The target is a HicA family addiction module toxin from the Parcubacteria group.

Target sequence: MPKLPIINSRQMVGVLKKFGFVELRHKSSSHLMLKHPDGRWTIVPIHGGRDIPKGTLKSILKATDISLEDLIKNL

Starting nanobody, numbered sequentially along the chain: QVQLQESGGGLVQAGGSLRLSCAASGTLSNIVSVGWYRQAPGKERELVAGIMRVGGIWYADSVKSRFTISRDNAKNTVYLQMNSLKPEDTAVYYCAANEGSRGRPDYWGQGTQVTVSS

Modelled complex:
């Protein structure tokens, strides 16, 4: 059974882009908006290369409708 | 199910302020995010502010520093404080909530009109 991985924001953004999400950002923001053409969006925290908290990662996956399996396969 | 009701719209002079409310009712435990969208006549609906239940807040460049999204969990209400309003902010404002299991966003309010006159 797949486990929730420990990943940073760069890894999360990379996976989101593979699933069609496009980065929408303000240059002074510590949070990145990623939006899909079909209307899905999420916010990914940027904290100096630190790992994304588990609760935040779960919320991102739920908001984007990306399964844990698909996340892991696309890291 | 989830129902969303916007309130607080109206007519205001340029430079003025309005506070929009998005009151949520129903089964809210699965909501992961709420966004405020706006749609001016002849334009596409655009996301202007978003808030994750766990995570962060985002603003579109056109409203950053003038608009503030916030949440009162006790009242199940998300707010949009709109300051320094401009005629270009004239639109129907919608709140929308996402559970990640259906349409995107999953639930929409009926909208509230904001009109900013010069």
């Amino acid at each position: 059974m797949p486990k929730l991985p420990i990943i940073n924001s760069r890894q999360m953004v990379g996976v989101l882009k593979k699933f069609g999400f496009v980065e929408l950002r303000h240059k002074s923001s510590s949070h990145l908006m990623l939006k899909h053409p079909d209307g899905r969006w999420t916010i990914v925290p940027i904290h100096g290369g630190r790992d994304i908290p588990k609760g935040t990662l779960k919320s991102i996956l739920k908001a984007t409708d990306i399964s844990l399996e698909d996340l892991i396969k696309n890291l | 199910q989830v129902q969303l009701q916007e309130s607080g719209g109206g007519l205001v002079q340029a430079g003025g302020s309005l506070r929009l409310s998005c009151a949520a009712s129903g089964t809210l435990s699965n909501i992961v995010s709420v966004g405020w969208y706006r749609q001016a006549p002849g334009k596409e609906r655009e996301l202007v502010a978003g808030i994750m239940r766990v995570g962060g807040i985002w603003y579109a460049d056109s409203v950053k520093s003038r608009f503030t999204i916030s949440r009162d969990n006790a009242k199940n209400t998300v707010y949009l404080q709109m300051n320094s309003l401009k005629p270009e902010d004239t639109a129907v404002y919608y709140c929308a909530a996402n559970e990640g299991s259906r349409g995107r966003p999953d639930y929409w309010g009926q909208g509230t009109q904001v009109t900013v006159s010069s």

All structures and effects described here are computed predictions, and none has been confirmed by experiment.

The first step is V34L, in the binder's CDR1, where Val34 only grazes the target's Trp41. The replacement is predicted to be deleterious. The leucine variant has no reliable docked structure, so its contacts are unknown, but the longer side chain may fit poorly within the nanobody itself.

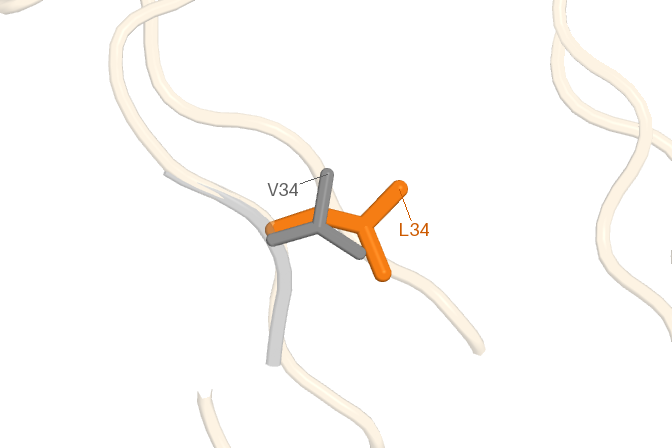
V34L is shown with no target residue near enough to draw; close-ups have the old side chain in gray, the new one in orange and target residues in blue. Only one of the repeated predictions is pictured each time, with dashes for its possible hydrogen bonds; the text goes by what most predictions agree on, which may be fewer bonds.

Next comes S101G in CDR3, at a serine with no consistent target contact. The calculation favors it, and this variant becomes the working design. Gly101 makes no consistent contact at this stage either, so the contacts don't explain the gain. Glycine may let the loop take a shape that serine resists.

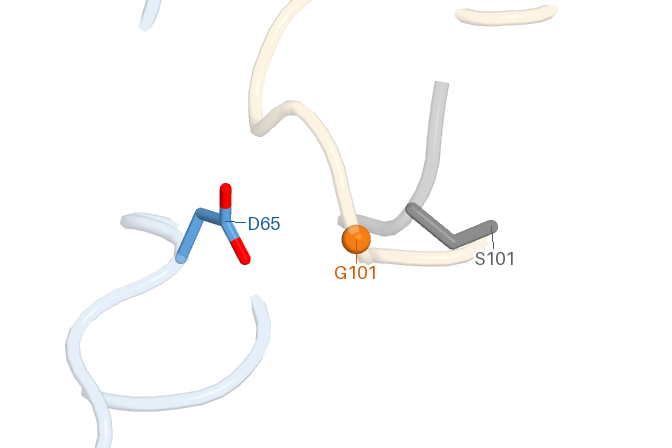
S101G is shown with the target's Asp65.

G35L puts a leucine in CDR1 where Gly35 lightly brushes the target's Trp41. Predicted binding is much weaker, and no dependable complex emerges. Having no side chain here probably leaves room for the tryptophan ring, and leucine would intrude on that space.

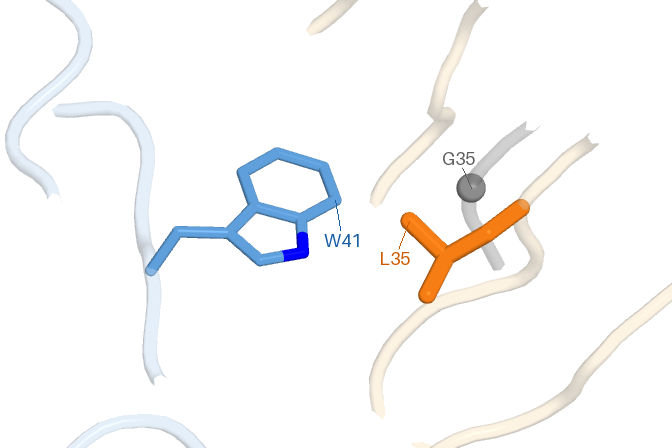
G35L is shown with the target's Trp41.

G50Y/R102Y introduces two tyrosines. Gly50 in CDR2 is at the edge of contact with the target's Trp41 and Ile43, while Arg102 in CDR3 has no regular partner. The pair is strongly disfavored by the calculation, and its binding mode is unresolved. A ring at position 50 could crowd the target's strand, though this step cannot separate the two replacements.

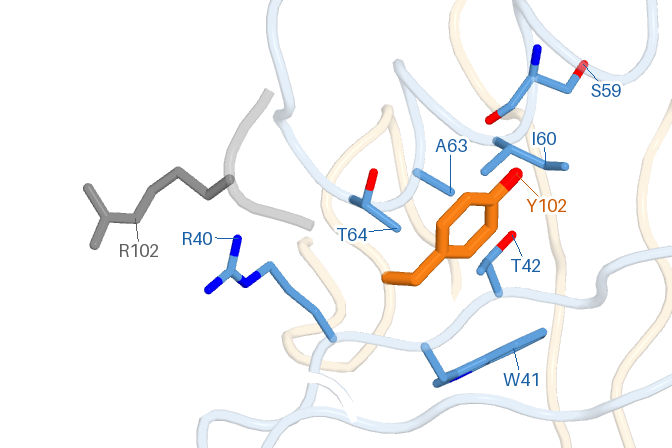
R102Y, with the variant laid onto the earlier design's pose, is shown with the target's Arg40, Trp41, Thr42, Ser59, Ile60, Ala63 and Thr64.

V54N changes a CDR2 valine that rests against Gly55 in the target's helix. This variant is expected to be a much weaker binder, and it cannot be placed with confidence. Valine's compact, nonpolar side chain likely suits the helix surface, whereas an asparagine amide could lose water there without finding a hydrogen-bond partner.

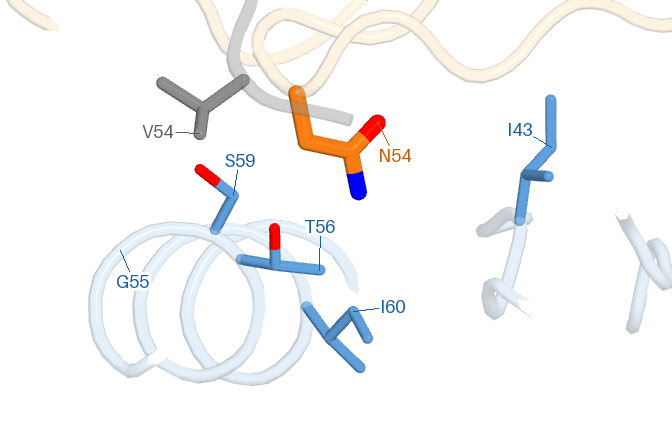
V54N is shown with the target's Ile43, Gly55, Thr56, Ser59 and Ile60.

In I57L/G101D, the CDR2 isoleucine being replaced skims the target's His31 and Ile43, and the CDR3 glycine has no fixed contact. Predicted binding is weaker. Leu57 keeps the same faint contacts, Asp101 comes just within reach of the target's Lys62 and Asp65, and the binder's Val54 picks up Thr56 and Ser59. Lost glycine flexibility or repulsion from Asp65 could be responsible, but a cost from Leu57 cannot be excluded.

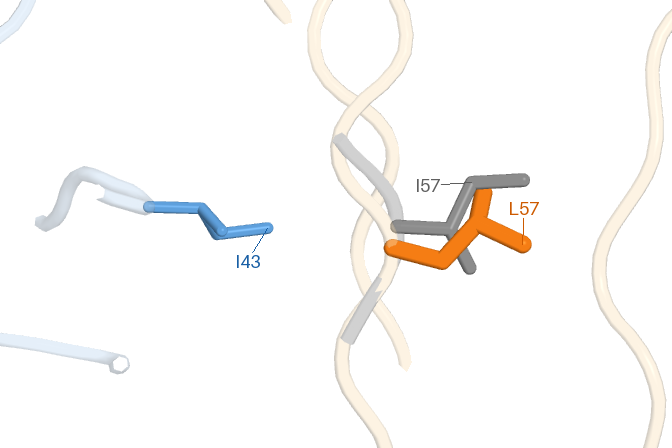
I57L is shown with the target's Ile43.

N98S shortens a CDR3 residue that, in the working design, makes only slight contact with the target's Ala63. It is predicted to be highly deleterious, leaving no trustworthy docked model. In the starting complex Asn98 hydrogen-bonds to the backbone of Ala63, and serine may be too short to do the same.

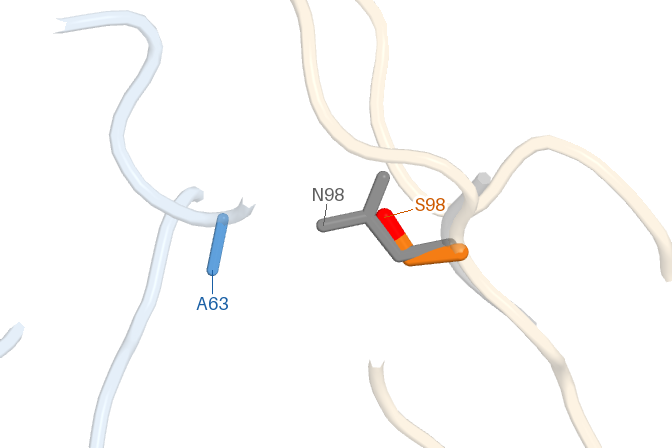
N98S is shown with the target's Ala63.

S33G/R104F alters two contacting residues: Ser33 in CDR1 lies against the target's Trp41, and Arg104 in CDR3 lies along Asp38, Gly39 and Arg40. The calculation heavily disfavors the combination and gives no clear orientation for it. Glycine removes a side chain beside the tryptophan, and phenylalanine removes a positive charge near Asp38, so either could account for the loss.

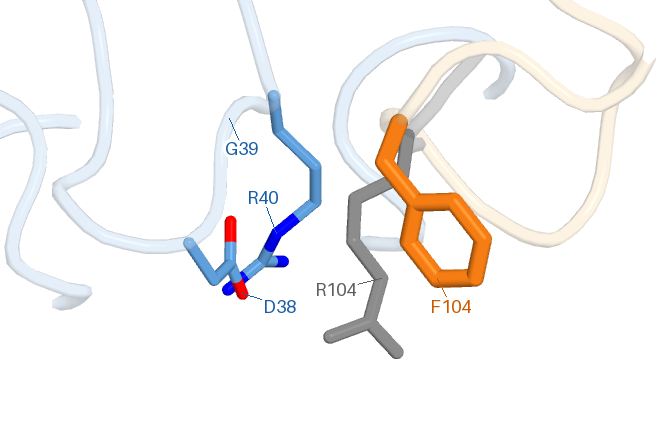
R104F is shown with the target's Asp38, Gly39 and Arg40.

V34A/G56S trims the CDR1 valine near the target's Trp41 and adds a side chain to a CDR2 glycine that just reaches His31 and Ile43. The result is expected to be a weaker binder. Ala34 still grazes Trp41, and Ser56 settles against Ile43. The binder also gains contacts from Val54 to Ser59 and from Asp61 to His26, plus a hydrogen bond from Lys64 to the Ser28 backbone.

These added contacts don't explain a loss. Since leucine was also disfavored at position 34, valine may be the size that best supports the fold, although Ser56 could share the blame.

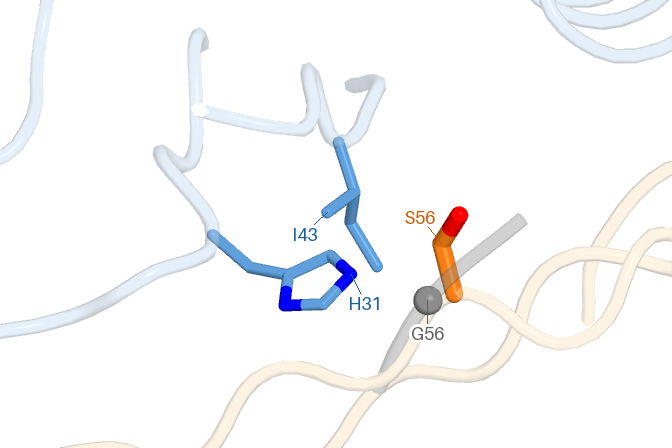
G56S is shown with the target's His31 and Ile43.

V32D/G35S makes CDR1 more polar. Val32 sits against Lys62 and Ala63 on the target's helix, and Gly35 borders Trp41. Predicted binding is far weaker, with no credible complex to inspect. Despite the nearby lysine, aspartate may be a poor match for the nonpolar surface that valine covers, and even serine may be too large at position 35.

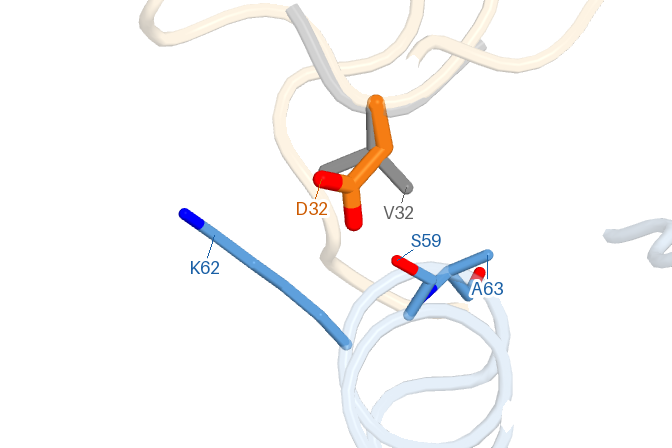
V32D, with the variant laid onto the earlier design's pose, is shown with the target's Ser59, Lys62 and Ala63.

G50V/G101N replaces two glycines, the first marginally touching the target's Trp41 and Ile43 and the second lacking a steady partner. Together they are predicted to be severely deleterious, and the docking is uncertain. Both variants with a side chain at position 50 have now fared very poorly, which suggests a tight space, though neither tests that position alone.

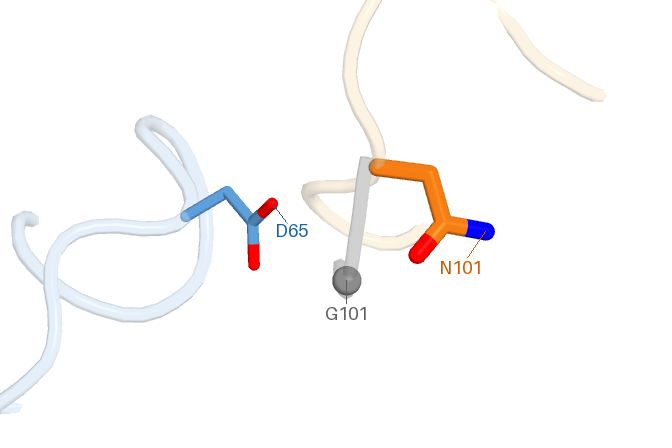
G101N is shown with the target's Asp65.

V32Y puts an aromatic ring in place of the binder valine that covers the target's Lys62 and Ala63. It is strongly disfavored. Tyr32 still lies against Lys62 but loses Ala63, which suggests that the ring is too bulky to nestle against the helix as valine does.

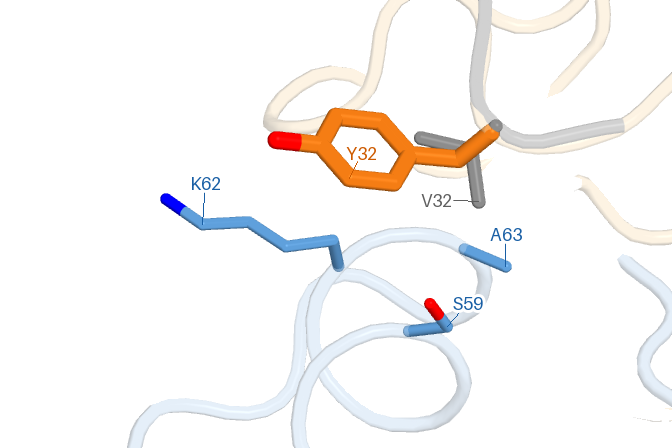
V32Y is shown with the target's Ser59, Lys62 and Ala63.

R102Y is then tried alone, at the CDR3 arginine with no regular target contact. Predicted binding is weaker. Tyr102 makes only a glancing contact with the target's Asp65, and the lost positive charge may have been useful near that acidic residue. The drop is smaller than with G50Y/R102Y, implying that Tyr50 added a penalty of its own.

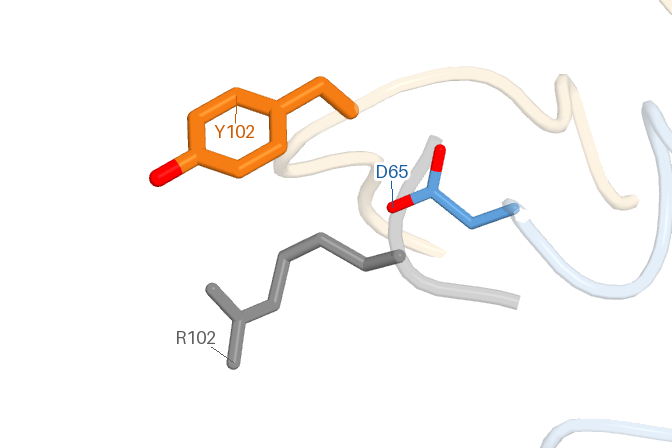
R102Y, with the old binder laid onto the new pose, is shown with the target's Asp65.

N98Y/G103R enlarges two CDR3 residues, the asparagine that lightly meets the target's Ala63 and a glycine with no lasting contact. This is expected to be a far weaker binder, and no convincing arrangement is found. Like serine, tyrosine may be unable to reproduce asparagine's fit at position 98, while Arg103 could also distort the loop.

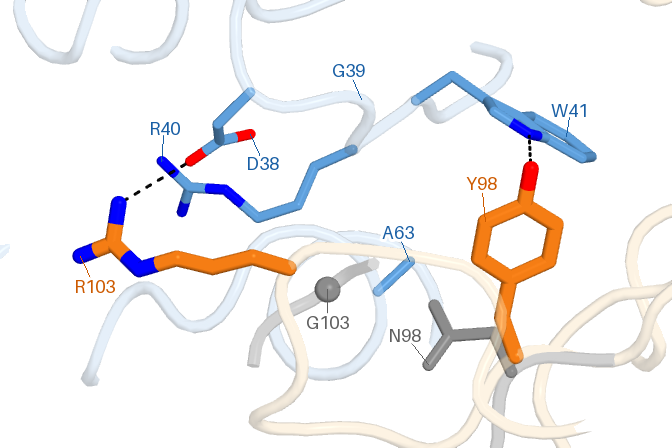
N98Y/G103R is shown with the target's Asp38, Gly39, Arg40, Trp41 and Ala63.

E99Q removes the charge from a CDR3 glutamate that only just reaches the target's Lys62. The replacement is predicted to be neutral, and the working design keeps Glu99. Gln99 has no persistent contact, so any attraction between the glutamate and the lysine seems to contribute little.

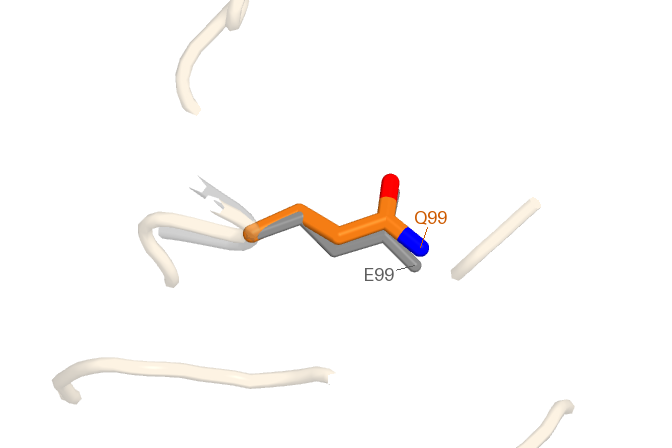
E99Q is shown with no target residue near enough to draw.

R53S/G56L changes two CDR2 positions. Arg53 has no stable target contact, and Gly56 is on the fringe of the target's His31 and Ile43. The pair is predicted to be beneficial, and both replacements enter the working design. Leu56 now fits against His31, Ile43 and Pro45, while Ser53 brushes Ser59. The binder's Met52 gains Ile60, and Val54 gains Thr56 and Ser59.

Leucine plausibly covers a largely nonpolar patch that glycine leaves open and that the serine tried earlier only partly reaches. Dropping the arginine may also help near the target's Lys62, so neither replacement can take sole credit.

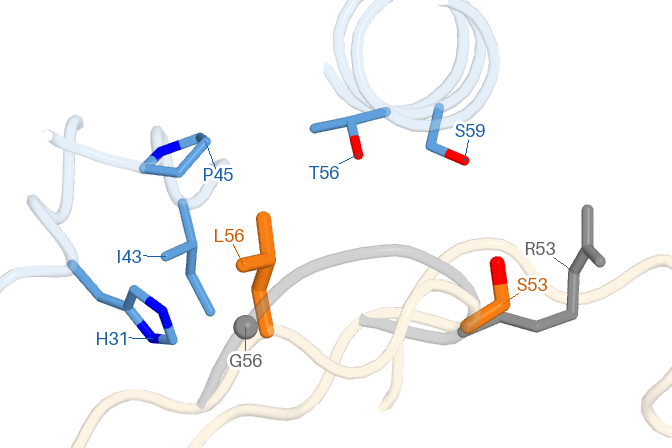
R53S/G56L is shown with the target's His31, Ile43, Pro45, Thr56 and Ser59.

V32S/S53R swaps the binder valine, now against the target's Ser59, Lys62 and Ala63, for serine, and restores arginine where Ser53 grazes Ser59. The calculation disfavors it. Ser32 keeps Lys62 and Ala63 but loses Ser59, and Arg53 brings its positive charge close to Lys62. Reduced nonpolar contact and charge repulsion are both plausible costs, and a new hydrogen bond from the binder's Asn30 backbone to Lys62 apparently does not offset them.

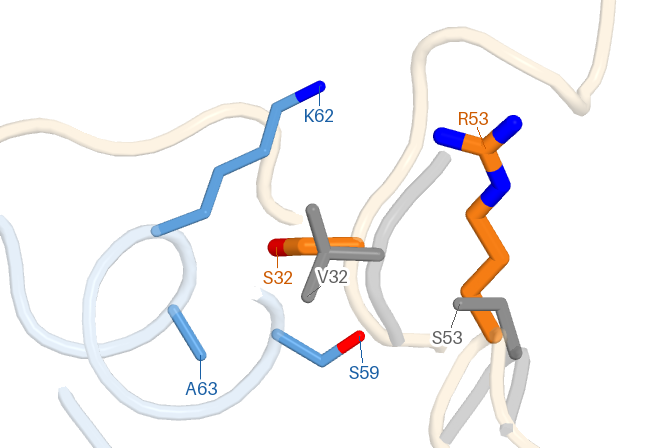
V32S/S53R is shown with the target's Ser59, Lys62 and Ala63.

N30G removes a CDR1 side chain that hydrogen-bonded to the target's Lys62 at the start but has no consistent contact in the working design. Predicted binding is essentially unchanged, and Asn30 is retained. Gly30 makes only a faint contact with Lys62, suggesting that this side chain is dispensable.

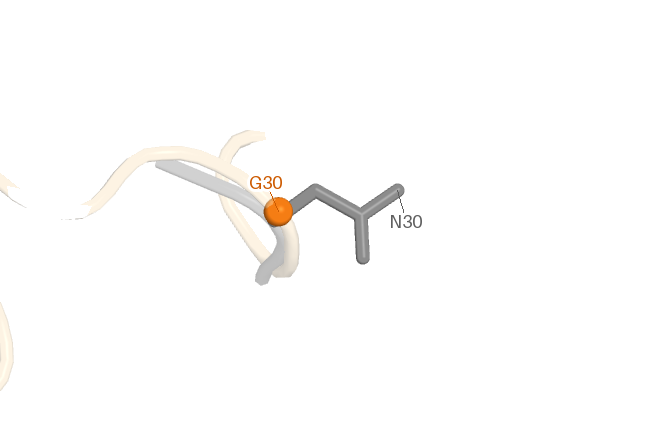
N30G is shown with no target residue near enough to draw.

The best design overall carries R53S/G56L/S101G. It is expected to be a much stronger binder than the starting nanobody, and its interface is modelled with confidence.

Final sequence: QVQLQESGGGLVQAGGSLRLSCAASGTLSNIVSVGWYRQAPGKERELVAGIMSVGLIWYADSVKSRFTISRDNAKNTVYLQMNSLKPEDTAVYYCAANEGGRGRPDYWGQGTQVTVSS

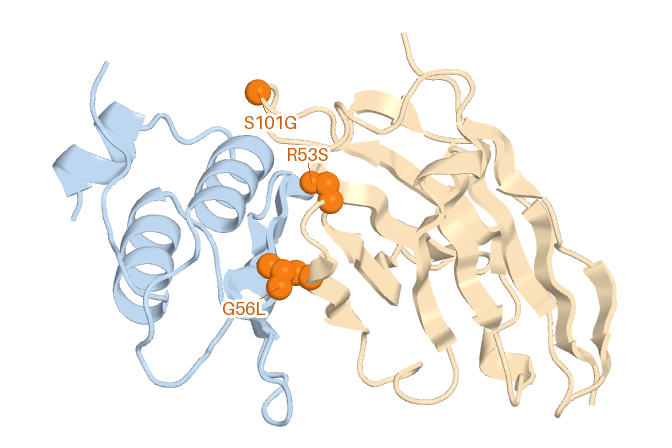
The final complex is shown with the target in pale blue, the binder in pale orange and the side chains that differ from the start as orange spheres.

The predictions favor a binder that covers the target's strands with mostly nonpolar side chains. The binder's Ser33 and Leu47 flank Trp41, and Tyr37 hydrogen-bonds to it. Trp58 covers Leu24, Met33 and Ile43, and Leu56 extends the contact across His31 and Pro45. At the edge, the backbone of the binder's Ile57 hydrogen-bonds to His31, and Asp61 meets His26.

Against the target's helix, the calculation prefers modestly sized nonpolar residues: Val32 on Ser59, Lys62 and Ala63, Val54 on Thr56 and Ser59, and Met52 bridging Ile43 to Ser59 and Ile60. CDR3 supplies hydrogen bonds to the helix backbone, from the Asn98 side chain to Ala63 and from the Gly101 backbone to Lys62.

The predictions also favor keeping glycine at binder positions 35, 50 and 101, valine at 34, asparagine at 98 and arginine at 102, while the side chains at 30 and 99 appear to matter little. They argue against bulk beside the target's Trp41, a large ring at binder position 32 and an amide at 54. On less direct evidence from paired replacements, polar residues at 32 and a positive charge at 53, near the target's Lys62, are also best avoided.